Q: The target is bacterial Protein L: MAYYKYADNLQKNSHAAFDAELAPGSEAANPGIYRCVNCGDEIGIAKGHTLPPQNHHQHQNGLPIRWKLLVCAVQK

The starting minibinder is: MSELEKLLQEFFDAMAEMPEEHMEAFNQKFRDNGFRPSELVELIQQAEEGDVDPNLLQRFKNVLEAFRDADPDDLPEEFREKAAELLAAIE

Modelled complex:
């Protein structure tokens, strides 16, 4: 998994945080955009916030929601 | 860096600092407007490359209008004002 580069504030990165799959109720150590690996739903999350349960749609195949960091917000 | 790229970066940074009690409403505005947060990153990349898809930009402007016009109980005044400032700057 890699960071996404745009402008001077995003850089490609293979940091291990992008490899983790997080359950709802987990605290997000990294701010950014998360995507559910099972349905593709995306959310913006601030640092330290609790990753939410599926509030908007139901997984049609019954798979659980699993959040994975897609883009990490990086401050200069 | 273009002005558009800077403004998009500022919006992304504001998302990363939003208070938790407002995150659900924030994410719902994206859903209501059919705009995925990763599309913001795509816009930032396009702005960096100088080849912005005008349809994608217009869809993002619709999201900014939704944030500007949000109910005060859903989103704080300073964020709604920031959305208005960004929208005006990219028009």
């Amino acid at each position: 998994m890699a960071y996404y580069k745009y402008a001077d504030n995003l850089q490609k990165n293979s940091h291990a945080a992008f490899d983790a799959e997080l359950a709802p109720g987990s605290e997000a150590a990294n701010p950014g955009i998360y995507r559910c690996v099972n349905c593709g739903d995306e959310i913006g999350i601030a640092k330290g916030h609790t990753l939410p349960p599926q509030n908007h749609h139901q997984h049609q195949n019954g798979l659980p929601i699993r959040w994975k960091l897609l883009v990490c917000a990086v401050q200069k | 860096m273009s002005e558009l790229e800077k403004l998009l970066q500022e919006f992304f940074d504001a998302m990363a600092e939003m208070p938790e009690e407002h995150m659900e409403a924030f994410n719902q505005k994206f859903r209501d407007n059919g705009f995925r947060p990763s599309e913001l990153v795509e816009l930032i990349q396009q702005a960096e490359e100088g080849d912005v898809d005008p349809n994608l930009l217009q869809r993002f402007k619709n999201v900014l209008e939704a944030f500007r016009d949000a109910d005060p109980d859903d989103l704080p005044e300073e964020f709604r004002e920031k959305a208005a400032e960004l929208l005006a700057a990219i028009e």

A: Every structure and binding effect here is computed rather than measured.

Q: Binder Asn27, in helix 2, rests against target Ile43 and hydrogen-bonds to the backbone of target Gly44. What does N27V do to binding?

A: It sharply reduces predicted binding, and no reliable bound arrangement emerges. Valine's side chain cannot form that hydrogen bond, which probably helps position the helix.

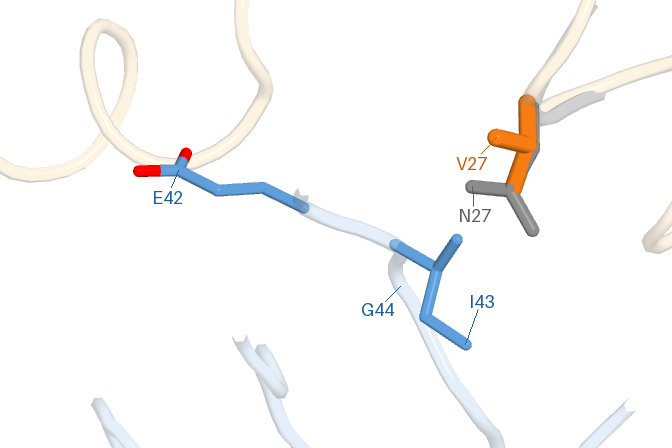
N27V overlaid on the earlier pose near target Ile43 and Gly44, with the old side chain gray, the new one orange and target residues blue. Each close-up shows one of several predicted models, with close polar atoms joined by dashes; the text goes by what most predictions agree on, which may be fewer bonds.

Q: Binder Ala16, in helix 1, only grazes target Pro31, Ala46, Lys47 and Ala73. Will A16V let the binder engage more strongly?

A: Yes, much more strongly, by prediction. Val16 sits against target Gly32 and Ala73, probably filling space that alanine leaves empty. Binder Met15 shifts from target Gly32 to Ile33, and binder Glu20 loses a backbone hydrogen bond to target His49. This mutant becomes the working design.

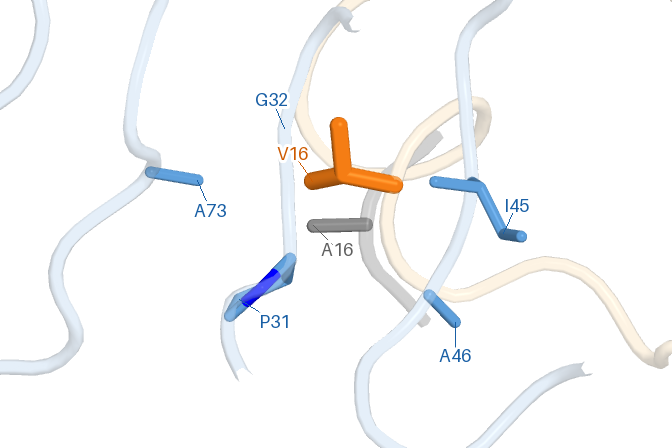
A16V beside target Pro31, Gly32 and Ala73.

Q: In binder helix 3, Pro37 nestles against target Ile33, Glu42 and Ile43, while Val41 meets target Val71. Is binding preserved, improved or reduced following P37V with V41T?

A: Greatly reduced in the prediction, with no dependable placement. Losing proline's compact ring or putting a hydroxyl into a nonpolar contact could each be responsible.

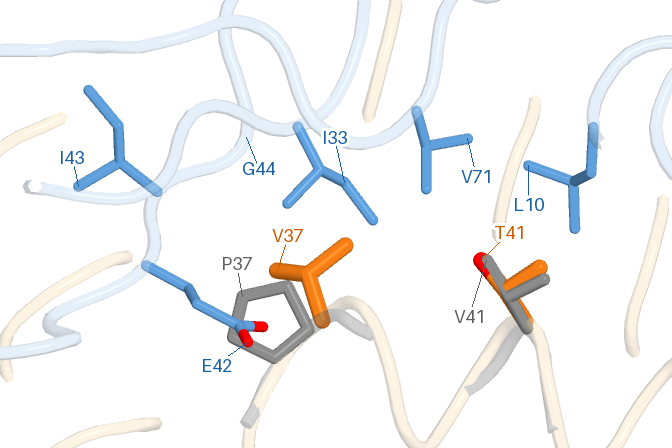
P37V and V41T overlaid on the earlier pose, with target Ile33, Glu42, Ile43 and Val71.

Q: In binder helix 1, Phe12 lies against target Ile33, Val71 and Ala73, and Val16 against target Gly32 and Ala73. Does the mutant with F12L and V16S hold on more tightly?

A: Seemingly not; its modelled grip loosens greatly. Leu12 hardly reaches target Ile33, and Ser16 lies against target Pro31. Binder Glu20 regains its backbone hydrogen bond to target His49, and binder Met23 trades target Pro52 for Gly44. Together, the smaller side chains likely leave the hydrophobic patch poorly covered.

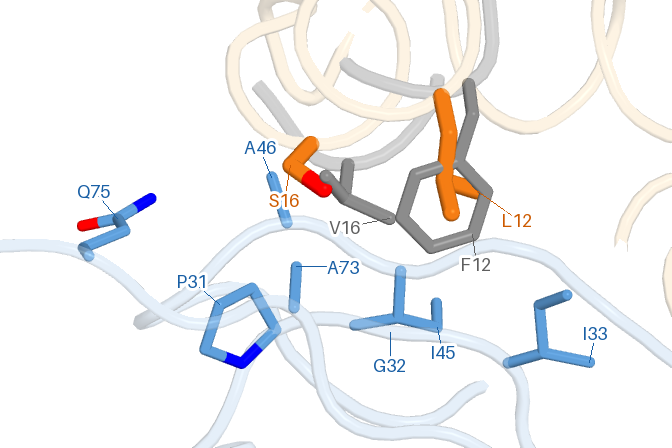
F12L and V16S with target Pro31, Gly32, Ile33 and Ala73.

Q: Binder Gln45, in helix 3, has no lasting target contact. Does Q45E make a stronger or weaker binder than the working design?

A: Neither; it is predicted to bind about equally. Glu45 also finds no steady partner, which may be why. Binder Gln9 gains contact with target Tyr6, while binder Arg36 loses its salt bridge to target Glu42. The substitution is not kept.

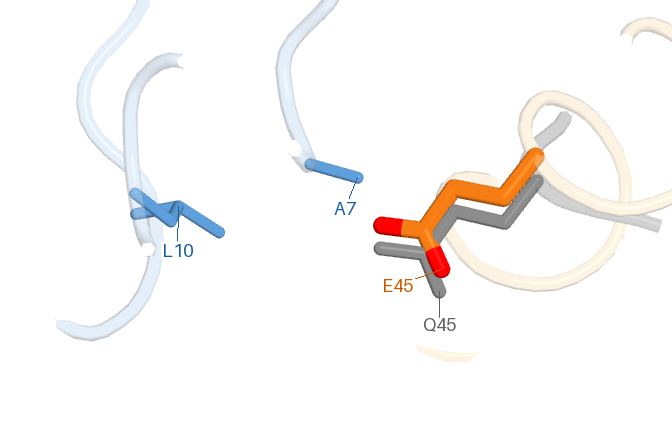
Q45E with target Ala7 and Leu10.

Q: Binder Asp13, in helix 1, also lacks a steady target partner. If I order D13Q, should I expect better or worse binding?

A: Neither, the prediction is about the same. Gln13 stays unengaged, so this charge seems to matter little. The working design keeps Asp13.

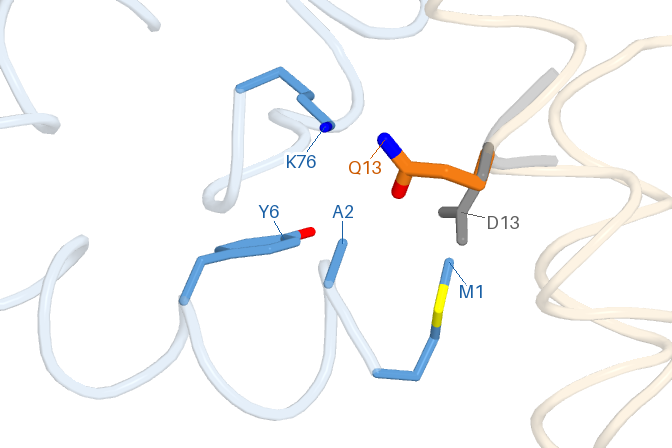
D13Q with target Tyr6 and Lys76.

Q: Binder Phe26, in helix 2, makes no consistent target contact. How would you summarise the effect of F26M?

A: Predicted binding is essentially unaltered. The flexible Met26 reaches target Gly44, while binder Met23 loses touch with target Pro52, perhaps an even trade. The substitution is not adopted here.

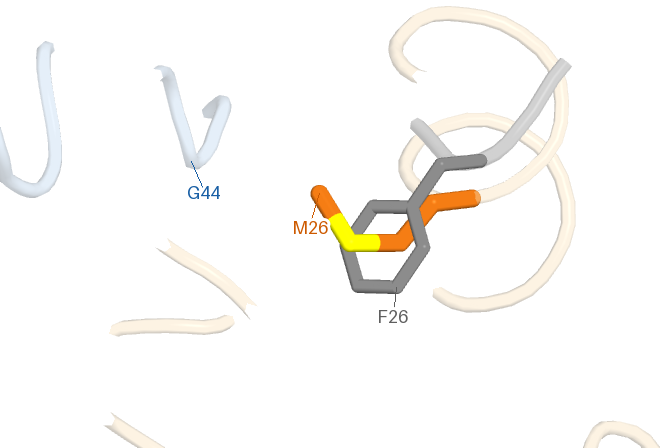
F26M beside target Gly44.

Q: Neither binder Gln45 nor Glu85, in helix 5, holds a target contact. Will Q45E with E85R strengthen engagement?

A: No, the modelled strength is about the same. Glu45 just brushes target Tyr3 and Arg85 has no steady partner, so both charges appear peripheral. The working design stands.

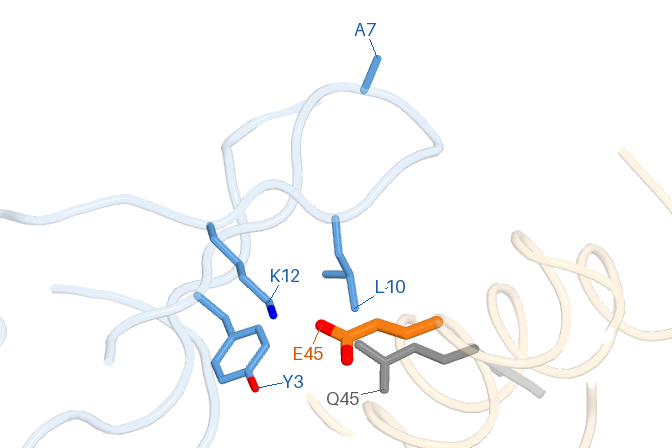
Q45E with target Tyr3, Ala7, Leu10 and Lys12.

Q: Binder Glu10, in helix 1, has no stable target contact, whereas Asn27 engages target Ile43 and Gly44. Is binding preserved after E10I with N27H?

A: No, it is predicted to fall steeply, leaving no trustworthy pose. The effects are not separated, but the result echoes N27V: histidine, though polar, may not reproduce asparagine's fit against the target backbone.

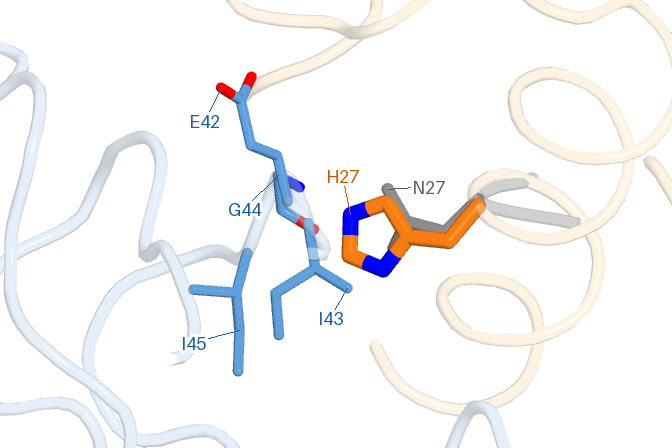
N27H overlaid on the earlier pose near target Ile43 and Gly44.

Q: In binder helix 2, Met23 leans on target Ile45 and Pro52, while Phe26 has no steady partner. Does M23T with F26M tighten the hold?

A: Seemingly yes; computed binding improves. Thr23 only skims target Gly44, Ile45 and His49, Met26 rests on target Gly44, and binder Val41 gains contact with target Tyr4. Since F26M alone is neutral, M23T appears to make the difference, at least alongside Met26. A shorter side chain may let the surfaces settle together. Both substitutions enter the working design.

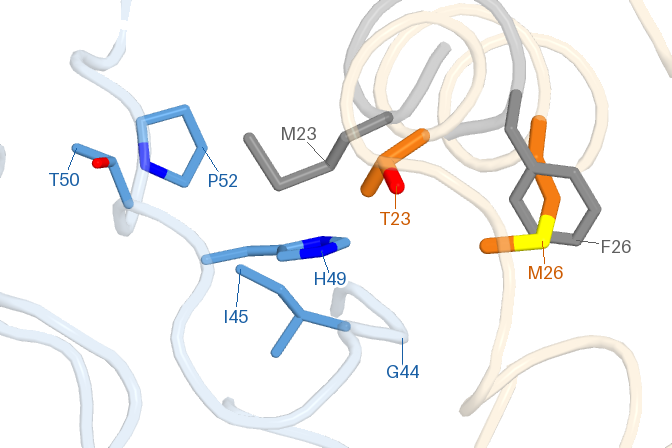
M23T and F26M with target Gly44, Ile45, His49 and Pro52.

Q: Binder Gln45 now lightly touches target Tyr4, and binder Glu78, in helix 5, has no lasting contact. Is the mutant with Q45D and E78D stronger or weaker?

A: Neither; its predicted binding is comparable. Neither aspartate engages the target steadily, suggesting that the light touch contributes little. Neither is carried forward.

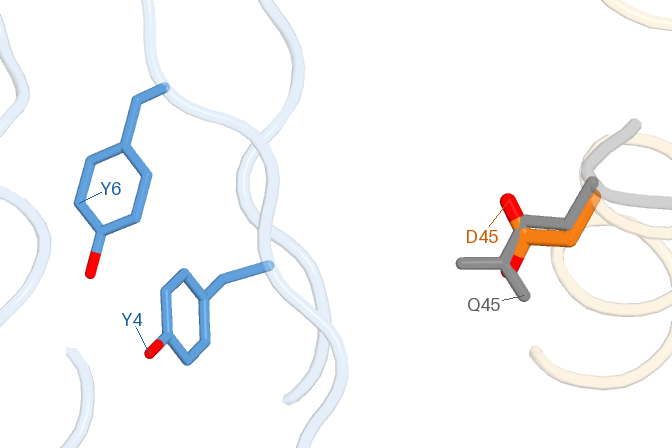
Q45D with target Tyr4 and Tyr6.

Q: Binder Pro37 still fits against target Ile33, Glu42 and Ile43, and binder Val41 against target Tyr4 and Val71. Would ordering P37K with V41I get me better or worse binding?

A: Far worse, by prediction, with no convincing docked structure. A long, charged lysine may suit proline's site poorly, or isoleucine may crowd its neighbours.

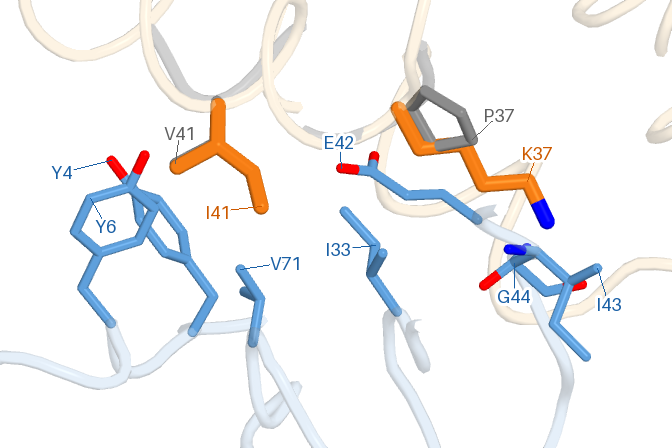
P37K and V41I overlaid on the earlier pose, with target Tyr4, Ile33, Glu42 and Val71.

Q: Binder Glu20, in helix 2, lies against target His49 and hydrogen-bonds to the backbone of target Thr50. Binder Val41 touches target Tyr4 and Val71. What is the consequence of E20D with V41A?

A: Much lower predicted binding, and the binder cannot be placed reliably. Both side chains shorten, so aspartate may miss the hydrogen bond and alanine may leave a hydrophobic gap. Either could account for the loss.

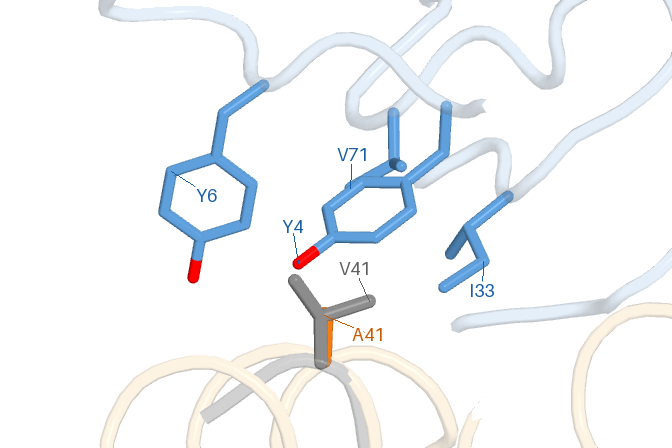
V41A overlaid on the earlier pose near target Tyr4 and Val71.

Q: Binder Met15, in helix 1, covers target Ile33 and Gly44, and binder Asn27 bonds to that glycine's backbone. Will M15L with N27V engage the target more strongly?

A: No, far less strongly in the prediction, and the pose is uncertain. N27V is already damaging alone in the starting design, so this says little about leucine at position 15.

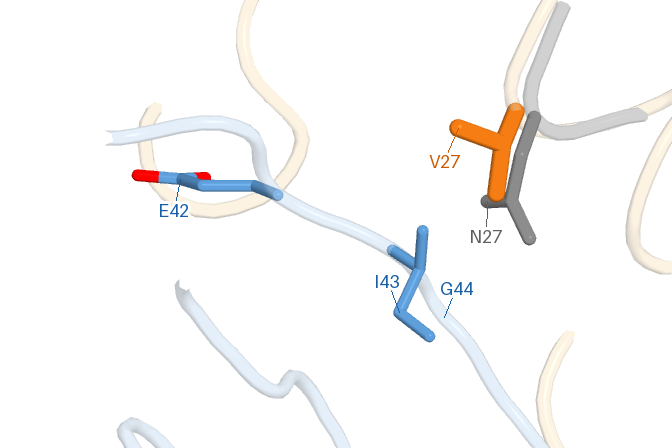
N27V overlaid on the earlier pose, with target Glu42, Ile43 and Gly44.

Q: Met1, at the binder's N-terminus, touches the target's own Met1, while binder Glu85 has no steady partner. Is binding preserved, improved or reduced following M1S with E85R?

A: Improved, according to the prediction, and both substitutions join the working design. Neither Ser1 nor Arg85 holds a target contact, so the contacts do not explain the gain. E85R is neutral when paired with Q45E in an earlier background, but neither substitution is tested alone.

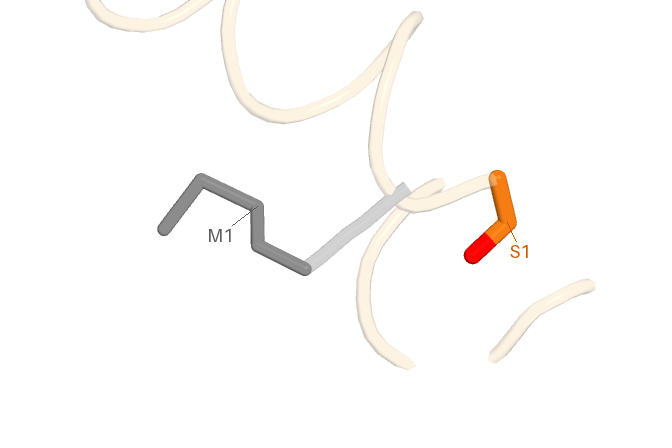
M1S with the old binder overlaid on the new pose and no target residue near enough to draw.

Q: Binder Met26 rests on target Gly44, and binder Pro37 on target Ile33, Glu42 and Ile43. Does the mutant with M26Q and P37R grip more tightly?

A: Seemingly not; its predicted grip is far looser, with no well-defined complex. Both substitutions put polar groups where nonpolar side chains fit. Every Pro37 replacement fares badly, hinting that the ring matters, though each comes with another substitution.

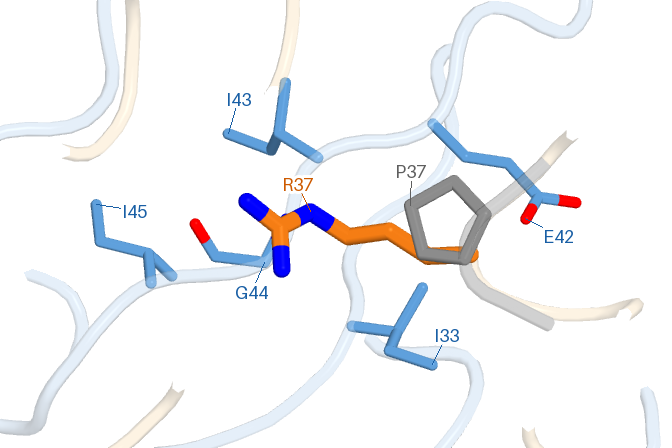
P37R overlaid on the earlier pose near target Ile33, Glu42 and Ile43.

Q: In the binder's loops, Pro19 grazes target His49, and Arg36 lies along target Glu42 in a salt bridge, close to the like-charged target Arg35. Does P19R with R36P make a stronger or weaker binder?

A: A much weaker one is predicted, without a credible bound pose. R36P removes the salt bridge, and adding or removing a proline could reshape either loop, so the cause stays unresolved.

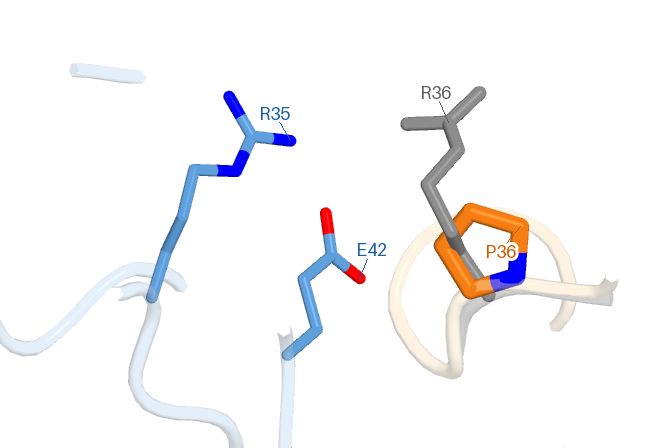
R36P overlaid on the earlier pose beside target Arg35 and Glu42.

Q: Which design comes out best overall?

A: The working design carrying M1S, A16V, M23T, F26M and E85R, which is predicted to bind far better than the start and has a confidently modelled interface: SSELEKLLQEFFDAMVEMPEEHTEAMNQKFRDNGFRPSELVELIQQAEEGDVDPNLLQRFKNVLEAFRDADPDDLPEEFREKAARLLAAIE

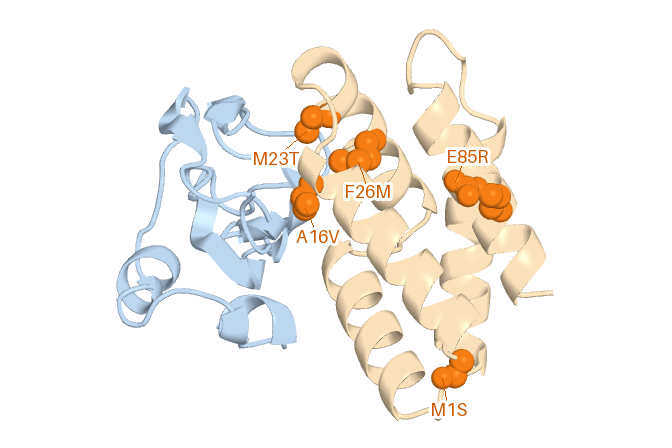
The whole final complex, with the target pale blue, the binder pale orange and side chains that differ from the start as orange spheres.

Q: What does this target want from a binder?

A: The predictions favor nonpolar coverage of target Gly32, Ile33, Val71 and Ala73. On the binder, that means a large aromatic at Phe12, a flexible hydrophobe at Met15, and valine rather than alanine at position 16, the clearest single gain. Compact binder Pro37 and Val41 extend that surface toward target Ile43 and Tyr4. Near target Gly44, a small Thr23 paired with Met26 is favored on the binder.

They also favor keeping the binder's polar anchors: Asn27 to the backbone of target Gly44, Glu20 to the backbone of target Thr50, Arg31 to target Asp41, and Arg36 and Ser38 to target Glu42. Asn27 has the most direct support, while Arg31 and Ser38 are never varied.

The predictions argue against replacing binder Asn27 and, from paired substitutions only, against disturbing Pro37 or the loops, or making the hydrophobic residues at 12, 16 and 41 smaller or more polar. Changes at binder positions 13, 45 and 78 bring little expected benefit.